# Reshaping a nanobody against ribosomal protein uL23

The target is large ribosomal subunit protein uL23 from Heliobacterium modesticaldum: MRSPYDVLKKPVITERSMDLAQENKYTFVVEPKANKIEIKHAVEQLFNVKVLDVHTMNVKGKPKRMGKYAGRTADKKKAIVTLKEGDKIEIFEGV

The starting nanobody: DVQLVESGGGLVQPGGSLRLSCAASGFIFREYAMSWFRQAPGKEREFIGAILWLEGLTYYAVSEKGRFTISRDNSKNTLYLQMNSLRPEDTAVYYCAAGRGYNGLRREEDYDYWGQGTLVTVSS

Predicted structure:
Amino acid sequence: MRSPYDVLKKPVITERSMDLAQENKYTFVVEPKANKIEIKHAVEQLFNVKVLDVHTMNVKGKPKRMGKYAGRTADKKKAIVTLKEGDKIEIFEGV
Amino acid sequence: DVQLVESGGGLVQPGGSLRLSCAASGFIFREYAMSWFRQAPGKEREFIGAILWLEGLTYYAVSEKGRFTISRDNSKNTLYLQMNSLRPEDTAVYYCAAGRGYNGLRREEDYDYWGQGTLVTVSS
């Protein structure tokens, strides 16, 4: 099982993700090869919370140009985790 | 043994800039939340800001927005505080702290390890 610090890459902070946070749902960019079990465990371990559900979404890499050489950004995976009532992740509640 | 050693403090004129460093050893640096606090004479220790394990995972006390920037270099096990537009009221002993808690992060009890502090004096 990969390290929790390698599973969770960063929080997604947008108007939509902040709206979801009010429903106790939190959005992260995660390791593309991570499965829902690894994501659940990583969130529970890092934030000391109980995860009830994990929804994942694959996001394809985008074309990127460097002069005449074409490339692609890496594919990304996002996860929306739903926490047990009463648990929360305070980084999403701002400073 | 865990050690956090702050450096870079000193005397600076109002409006000046200063960069503090905190060298860490004795733990897996990238797995810890890192934070800066300060304590002015006669006052309680005050939270400045925290940075989690990866880029973009920083937040600051409301009062310090725009002048201070926290960063970390996991390859060098070092935490930084860039302070700009310094004012006399920024005079304090500055502390770095490390903790494995990733919620809260604003209170002294959220951190397991502390440095001894570095003095910053902002005076004409």

The target site combines hydrophobic side chains (Y5, L8, P11, L46, F47, I91) with charged ones (D6, K9, K10, K88, E90). Numbering runs sequentially along each chain, without an antibody scheme, and residues belong to the nanobody unless assigned to the target. Every verdict on binding comes from a predicted interface, and the structures too are computed rather than measured.

## 1. L52D, L57I

Problem: The starting nanobody has no reliable pose, so its contacts are unknown. What do L52D and L57I do in CDR2?

Solution: The mutant ranks worse and is dropped. It also lacks a dependable pose, so contacts cannot say why.

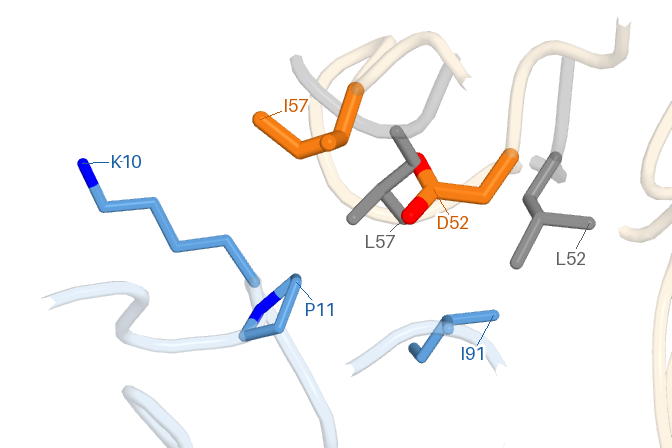
L52D and L57I near target K10, P11 and I91, with old side chains gray, new ones orange and target residues blue. In every panel, a dashed line is a polar contact in that particular model; the discussion ignores those that don't recur across predictions.

## 2. Y59S

Problem: What follows when Y59S trades a CDR2 aromatic ring, its partners unknown, for a small polar group?

Solution: The ranking hardly moves and the pose remains uncertain. The starting sequence stays as the working design.

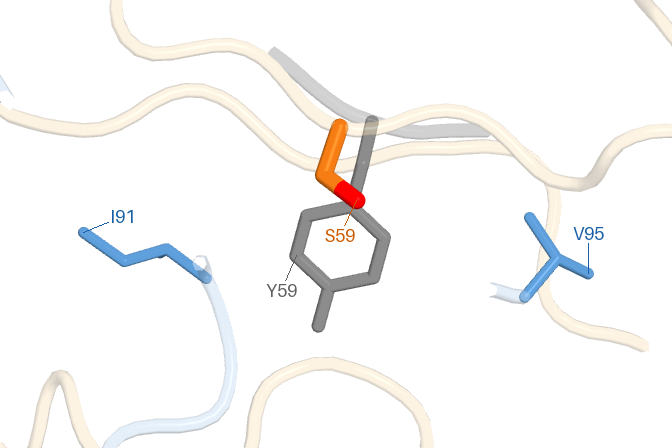
Y59S with target I91 and V95.

## 3. W53M, N103M

Problem: Still without contacts to consult, how do W53M in CDR2 and N103M in CDR3 fare?

Solution: Predicted binding is worse, so neither is kept. No trustworthy pose emerges to explain it.

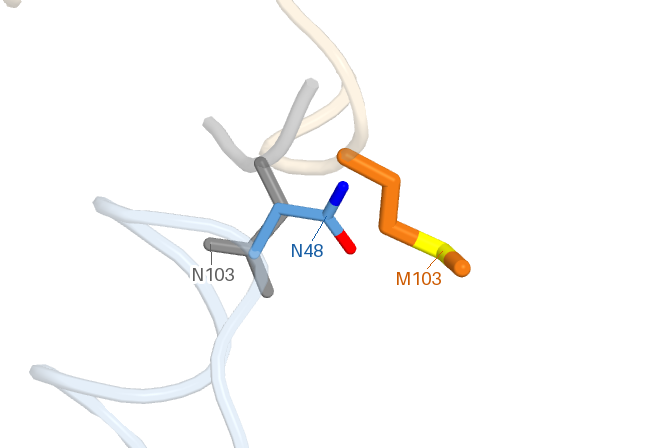
N103M near target N48, with the old binder laid onto the new pose.

## 4. G101I

Problem: G101, in CDR3, has no side chain and no known partner. What does G101I change?

Solution: The modelled interaction gets stronger, and this becomes the working design. A credible pose appears, with I101 just grazing target Q45, L46, F47 and N48. Such light contact suggests that isoleucine may act partly by restricting a flexible loop.

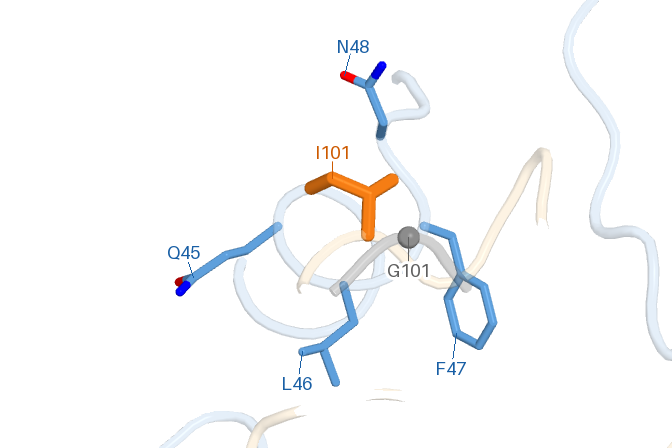
G101I beside target Q45, L46, F47 and N48.

## 5. L52F, I101S, N103R

Problem: L52 rests against target I91, and I101 skims the surface. N103 lies on target F47 and hydrogen-bonds to the backbone of target F47, K88 and E90. What of L52F, I101S and N103R?

Solution: This mutant is predicted to bind worse and is discarded. The pose becomes uncertain. Arginine may be too long for asparagine's bonds, though any of the replacements could contribute.

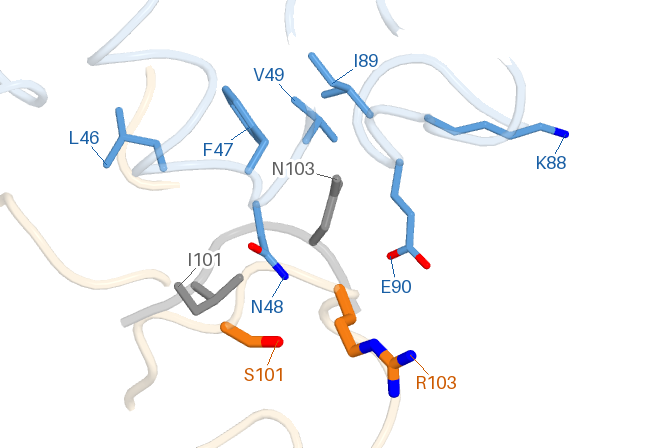
N103R and I101S with target F47, N48, K88 and E90.

## 6. R30Q, Y102E

Problem: R30, in CDR1, forms a salt bridge with target D6. Y102 contacts target Y5, L46 and F47, and bonds backbone to backbone with that L46. How do R30Q and Y102E compare?

Solution: They rank far worse and are rejected. No firm pose survives, plausibly because a charge pair disappears while a carboxylate arrives at a hydrophobic patch.

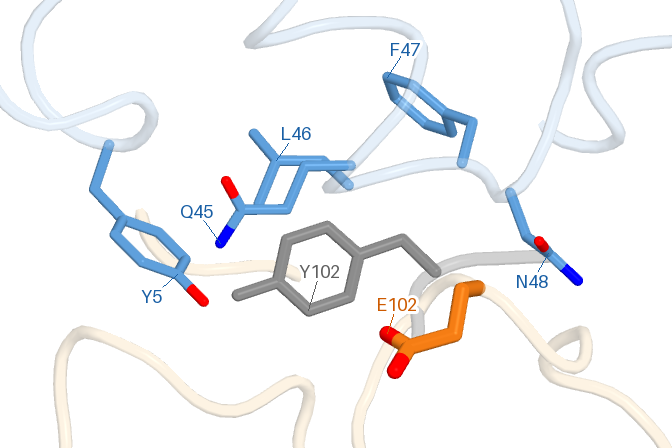
Y102E laid onto the earlier pose, near target Y5, L46 and F47.

## 7. Y102G, N103Q

Problem: Y102 and N103 both touch target F47 and bond to the target backbone. What happens with Y102G and N103Q?

Solution: The modelled interaction weakens, leaving the working design unchanged. The mutant cannot be placed reliably. Glycine removes the ring and glutamine moves the amide outward by one carbon; either might spoil the fit.

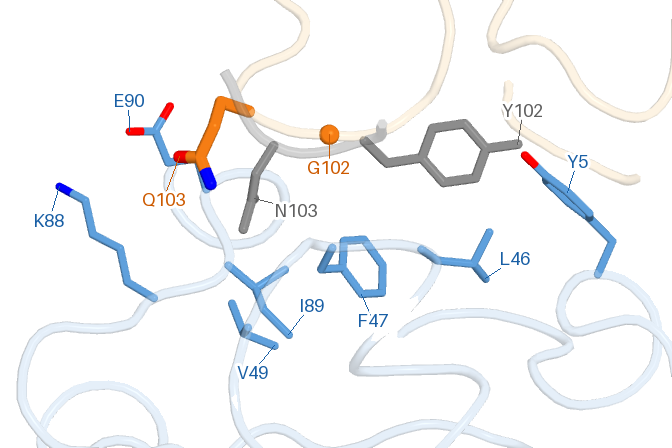
Y102G and N103Q with target L46, F47, K88 and E90.

## 8. L57R

Problem: L57 leans on target P11. What does L57R do?

Solution: It is predicted to destabilize the complex greatly, so leucine stays. The pose is no longer dependable, suggesting that a long, charged side chain suits this nonpolar surface poorly.

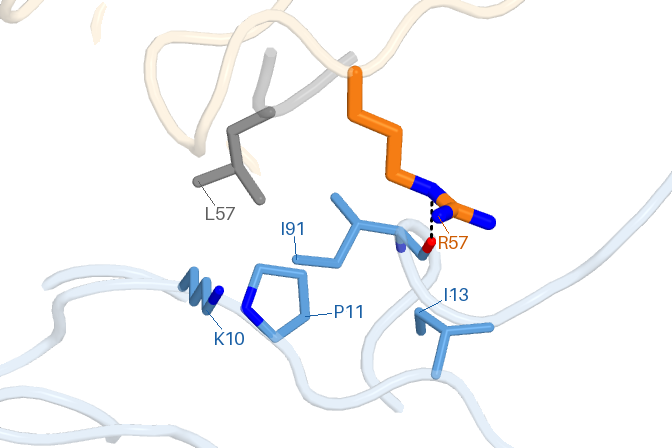
L57R among target K10, P11, I13 and I91.

## 9. L52Y, Y59R, D110S

Problem: L52 and Y59 both sit against target I91, while D110 in CDR3 has no lasting partner. Where do L52Y, Y59R and D110S lead?

Solution: The mutant is predicted to bind far better, and all three enter the working design. Y52 and R59 keep the packing, and R59 adds a hydrogen bond to the backbone of target I91. L57 now reaches that residue too, while I101 settles against target F47 and N48. Closer enclosure of target I91 probably helps, but no replacement is isolated.

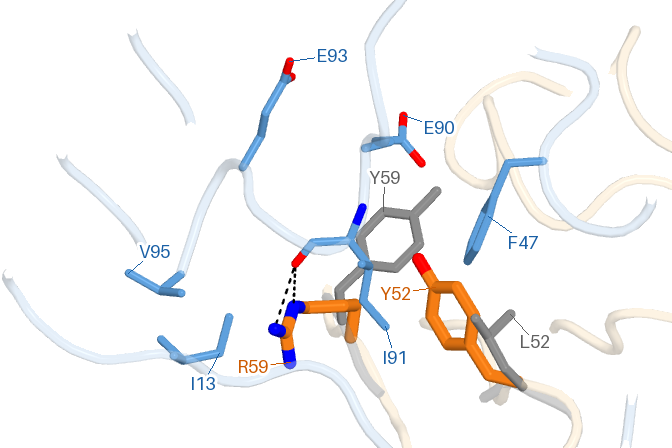
Y59R and L52Y with target F47, E90, I91 and E93.

## 10. G104K

Problem: The backbone of G104, in CDR3, hydrogen-bonds to target E90. What difference does G104K make?

Solution: It ranks about level and is not adopted. Lysine keeps the bond, which needs no side chain, and lies against target E90 without forming a salt bridge.

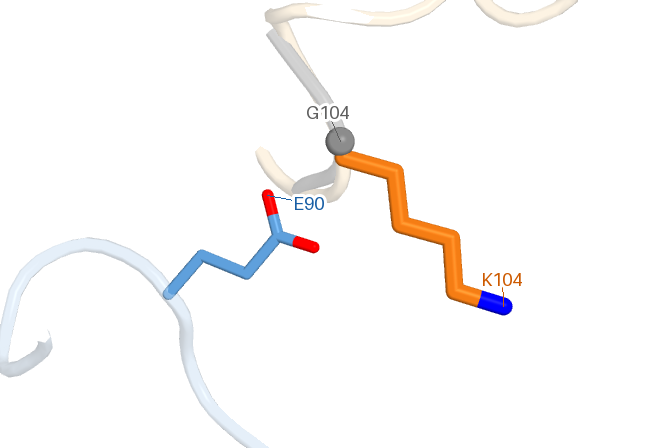
G104K beside target E90.

## 11. R30G, L54M, L105H

Problem: R30 pairs with target D6, L54 brushes target K9 and K10, and L105 grazes target E90. How do R30G, L54M and L105H fare?

Solution: Predicted binding worsens, and all are set aside. M54 packs against target K10 and P11, H105 remains marginal, and G30 loses the salt bridge. That loss may outweigh the added packing.

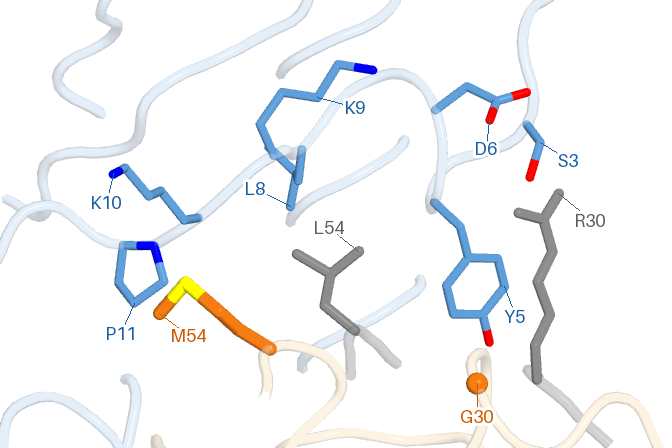
L54M and R30G with target D6, K10 and P11.

## 12. W53P, G104K

Problem: W53 lies against target Y5, L8 and F47 and hydrogen-bonds to the backbone of that L8. G104 bonds to target E90. What comes of W53P with G104K?

Solution: The pair is predicted to stabilize the complex and joins the working design. P53 makes no persistent contact, and I101 leaves target N48. However, L54 now meets target P11, E55 gains packing and a salt bridge with target K10, and K104 rests on target E90. Since G104K alone changes little, proline probably matters, perhaps by reshaping CDR2 so its neighbours engage.

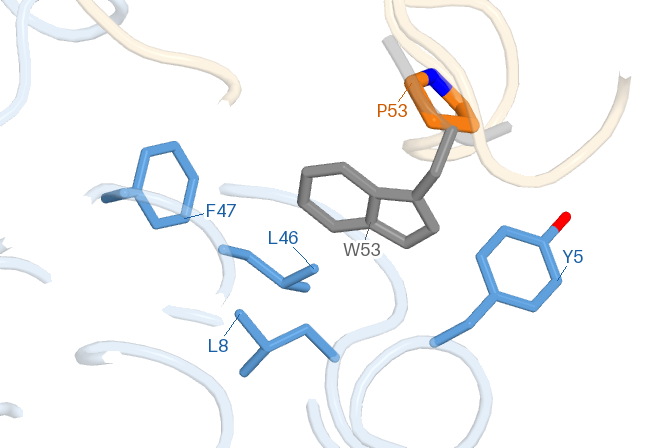
W53P with target Y5, L8, L46 and F47.

## 13. N103F

Problem: N103 still touches target F47 and bonds to the backbone of target F47, K88 and E90. What is the effect of N103F?

Solution: The modelled interaction gets much weaker, so asparagine remains. No convincing pose is found. Phenylalanine is bulkier and its ring cannot supply those hydrogen bonds, which suggests a need for the compact amide.

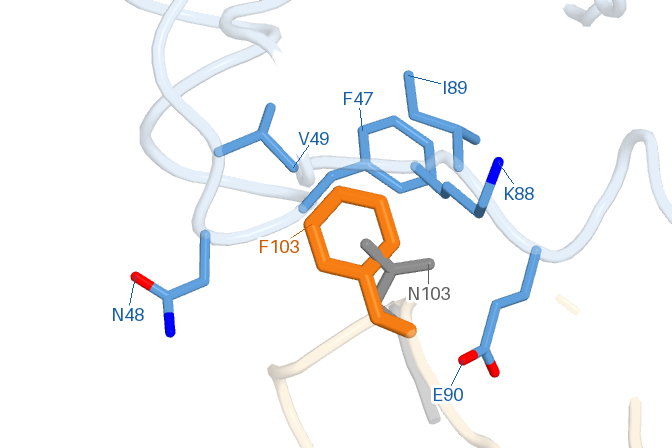
N103F laid onto the earlier pose, near target F47, K88 and E90.

## 14. E55A, R59G

Problem: E55 pairs with target K10, and R59 bonds to the backbone of target I91. What follows from E55A and R59G?

Solution: The mutant ranks far worse and is dropped. A55 still touches target K10 but has no charge to offer, and G59 only brushes target V95. Losing these polar links is the likely cause, their shares unknown.

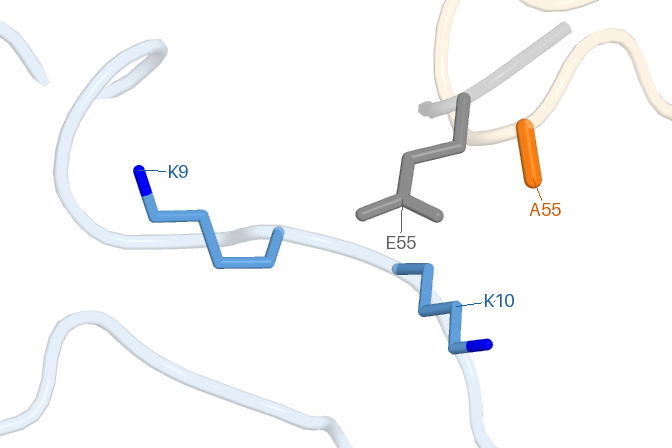
E55A beside target K9 and K10.

## 15. E55D, Y102V, N103L

Problem: E55 holds target K10, Y102 covers target L46 and F47, and N103 bonds to the target backbone. How do E55D, Y102V and N103L compare?

Solution: Binding is predicted to be far worse, and none is retained. The pose is unresolved. Leucine lacks the amide at 103, echoing mutant 13, although the shorter acid and missing ring may also count.

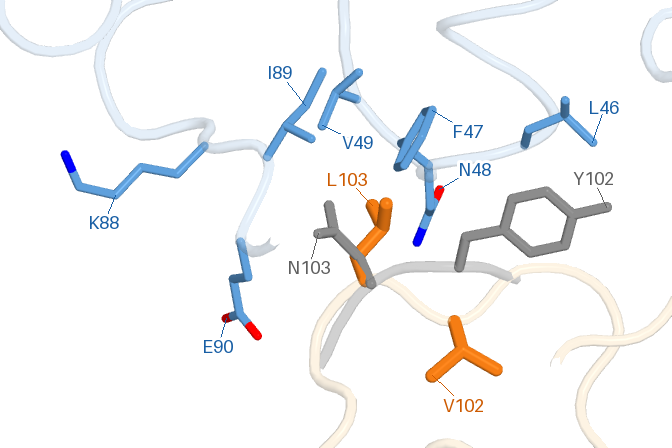
N103L and Y102V laid onto the earlier pose, near target L46, F47 and E90.

## 16. R30M, R100L, I101R

Problem: R30 now only grazes target D6, R100 skims target L46, and I101 sits on target F47. What do R30M, R100L and I101R bring?

Solution: They are predicted to destabilize the complex sharply and are rejected. M30 has no steady partner, L100 stays peripheral, R101 lies against target N48 instead, and L57 loses target P11. Reduced hydrophobic packing may be responsible.

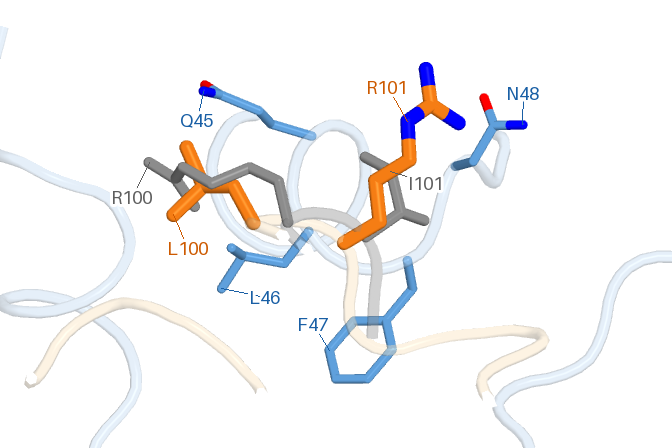
I101R and R100L with target L46, F47 and N48.

## 17. Y52L, P53Y, R59G

Problem: Y52 contacts target I91, R59 bonds to its backbone, and P53 has no regular partner. What results from Y52L, P53Y and R59G?

Solution: The modelled interaction becomes far weaker, and the working design stands. L52 still touches target I91, while Y53 meets target Y5 and bonds to the backbone of target L8. But G59 disengages and E55 loses its salt bridge. The same links vanish in mutant 14, suggesting that they outweigh direct contact at 53.

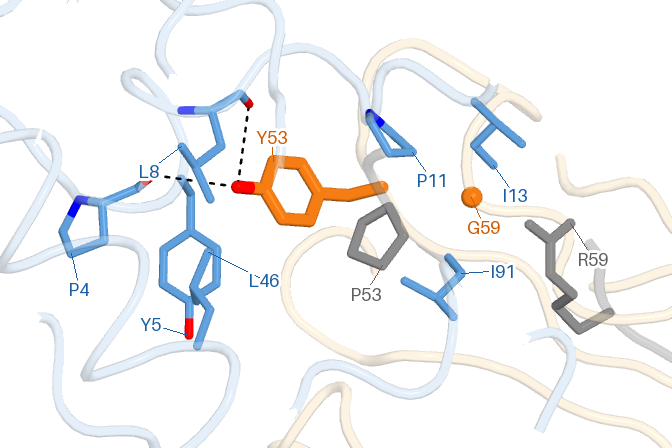
P53Y and R59G with target Y5, L8 and I91.

## What the predictions favor

The best design is mutant 12, which carries L52Y, W53P, Y59R, G101I, G104K and D110S and ranks far better than the start, with a confidently predicted interface: DVQLVESGGGLVQPGGSLRLSCAASGFIFREYAMSWFRQAPGKEREFIGAIYPLEGLTRYAVSEKGRFTISRDNSKNTLYLQMNSLRPEDTAVYYCAAGRIYNKLRREESYDYWGQGTLVTVSS

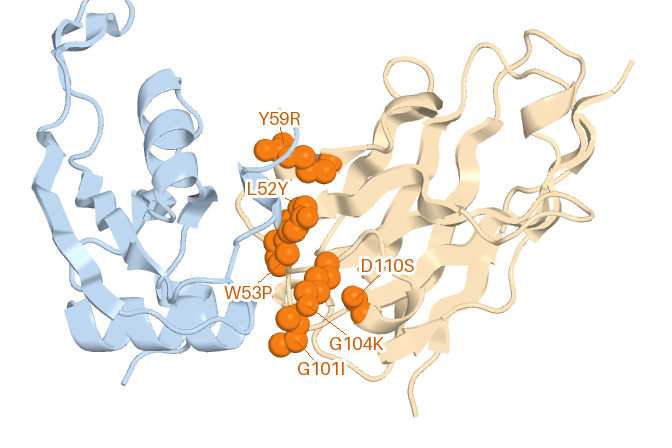
The final complex, with the target pale blue, the binder pale orange and side chains that differ from the start as orange spheres.

In CDR3, the predictions favor hydrophobic I101 and aromatic Y102 over target F47, with the Y102 backbone bonded to target L46. At 103 they favor asparagine's short amide, reaching the backbone of target F47, K88 and E90. Every mutant replacing it ranks worse, though only N103F tests it alone. Position 104 bonds through its backbone and accepts glycine or lysine.

In CDR2, they favor Y52, L54 and L57 covering the nonpolar surface of target P11 and I91, glutamate at 55 for target K10, and arginine at 59 for the backbone of target I91. Proline at 53 appears to contribute shape. In CDR1, E31 rests on target Y5.

The predictions argue most directly against arginine at 57 and phenylalanine at 103. Combined replacements also caution against polar side chains at 101, removing the ring at 102, or stripping the side chains from 55 and 59.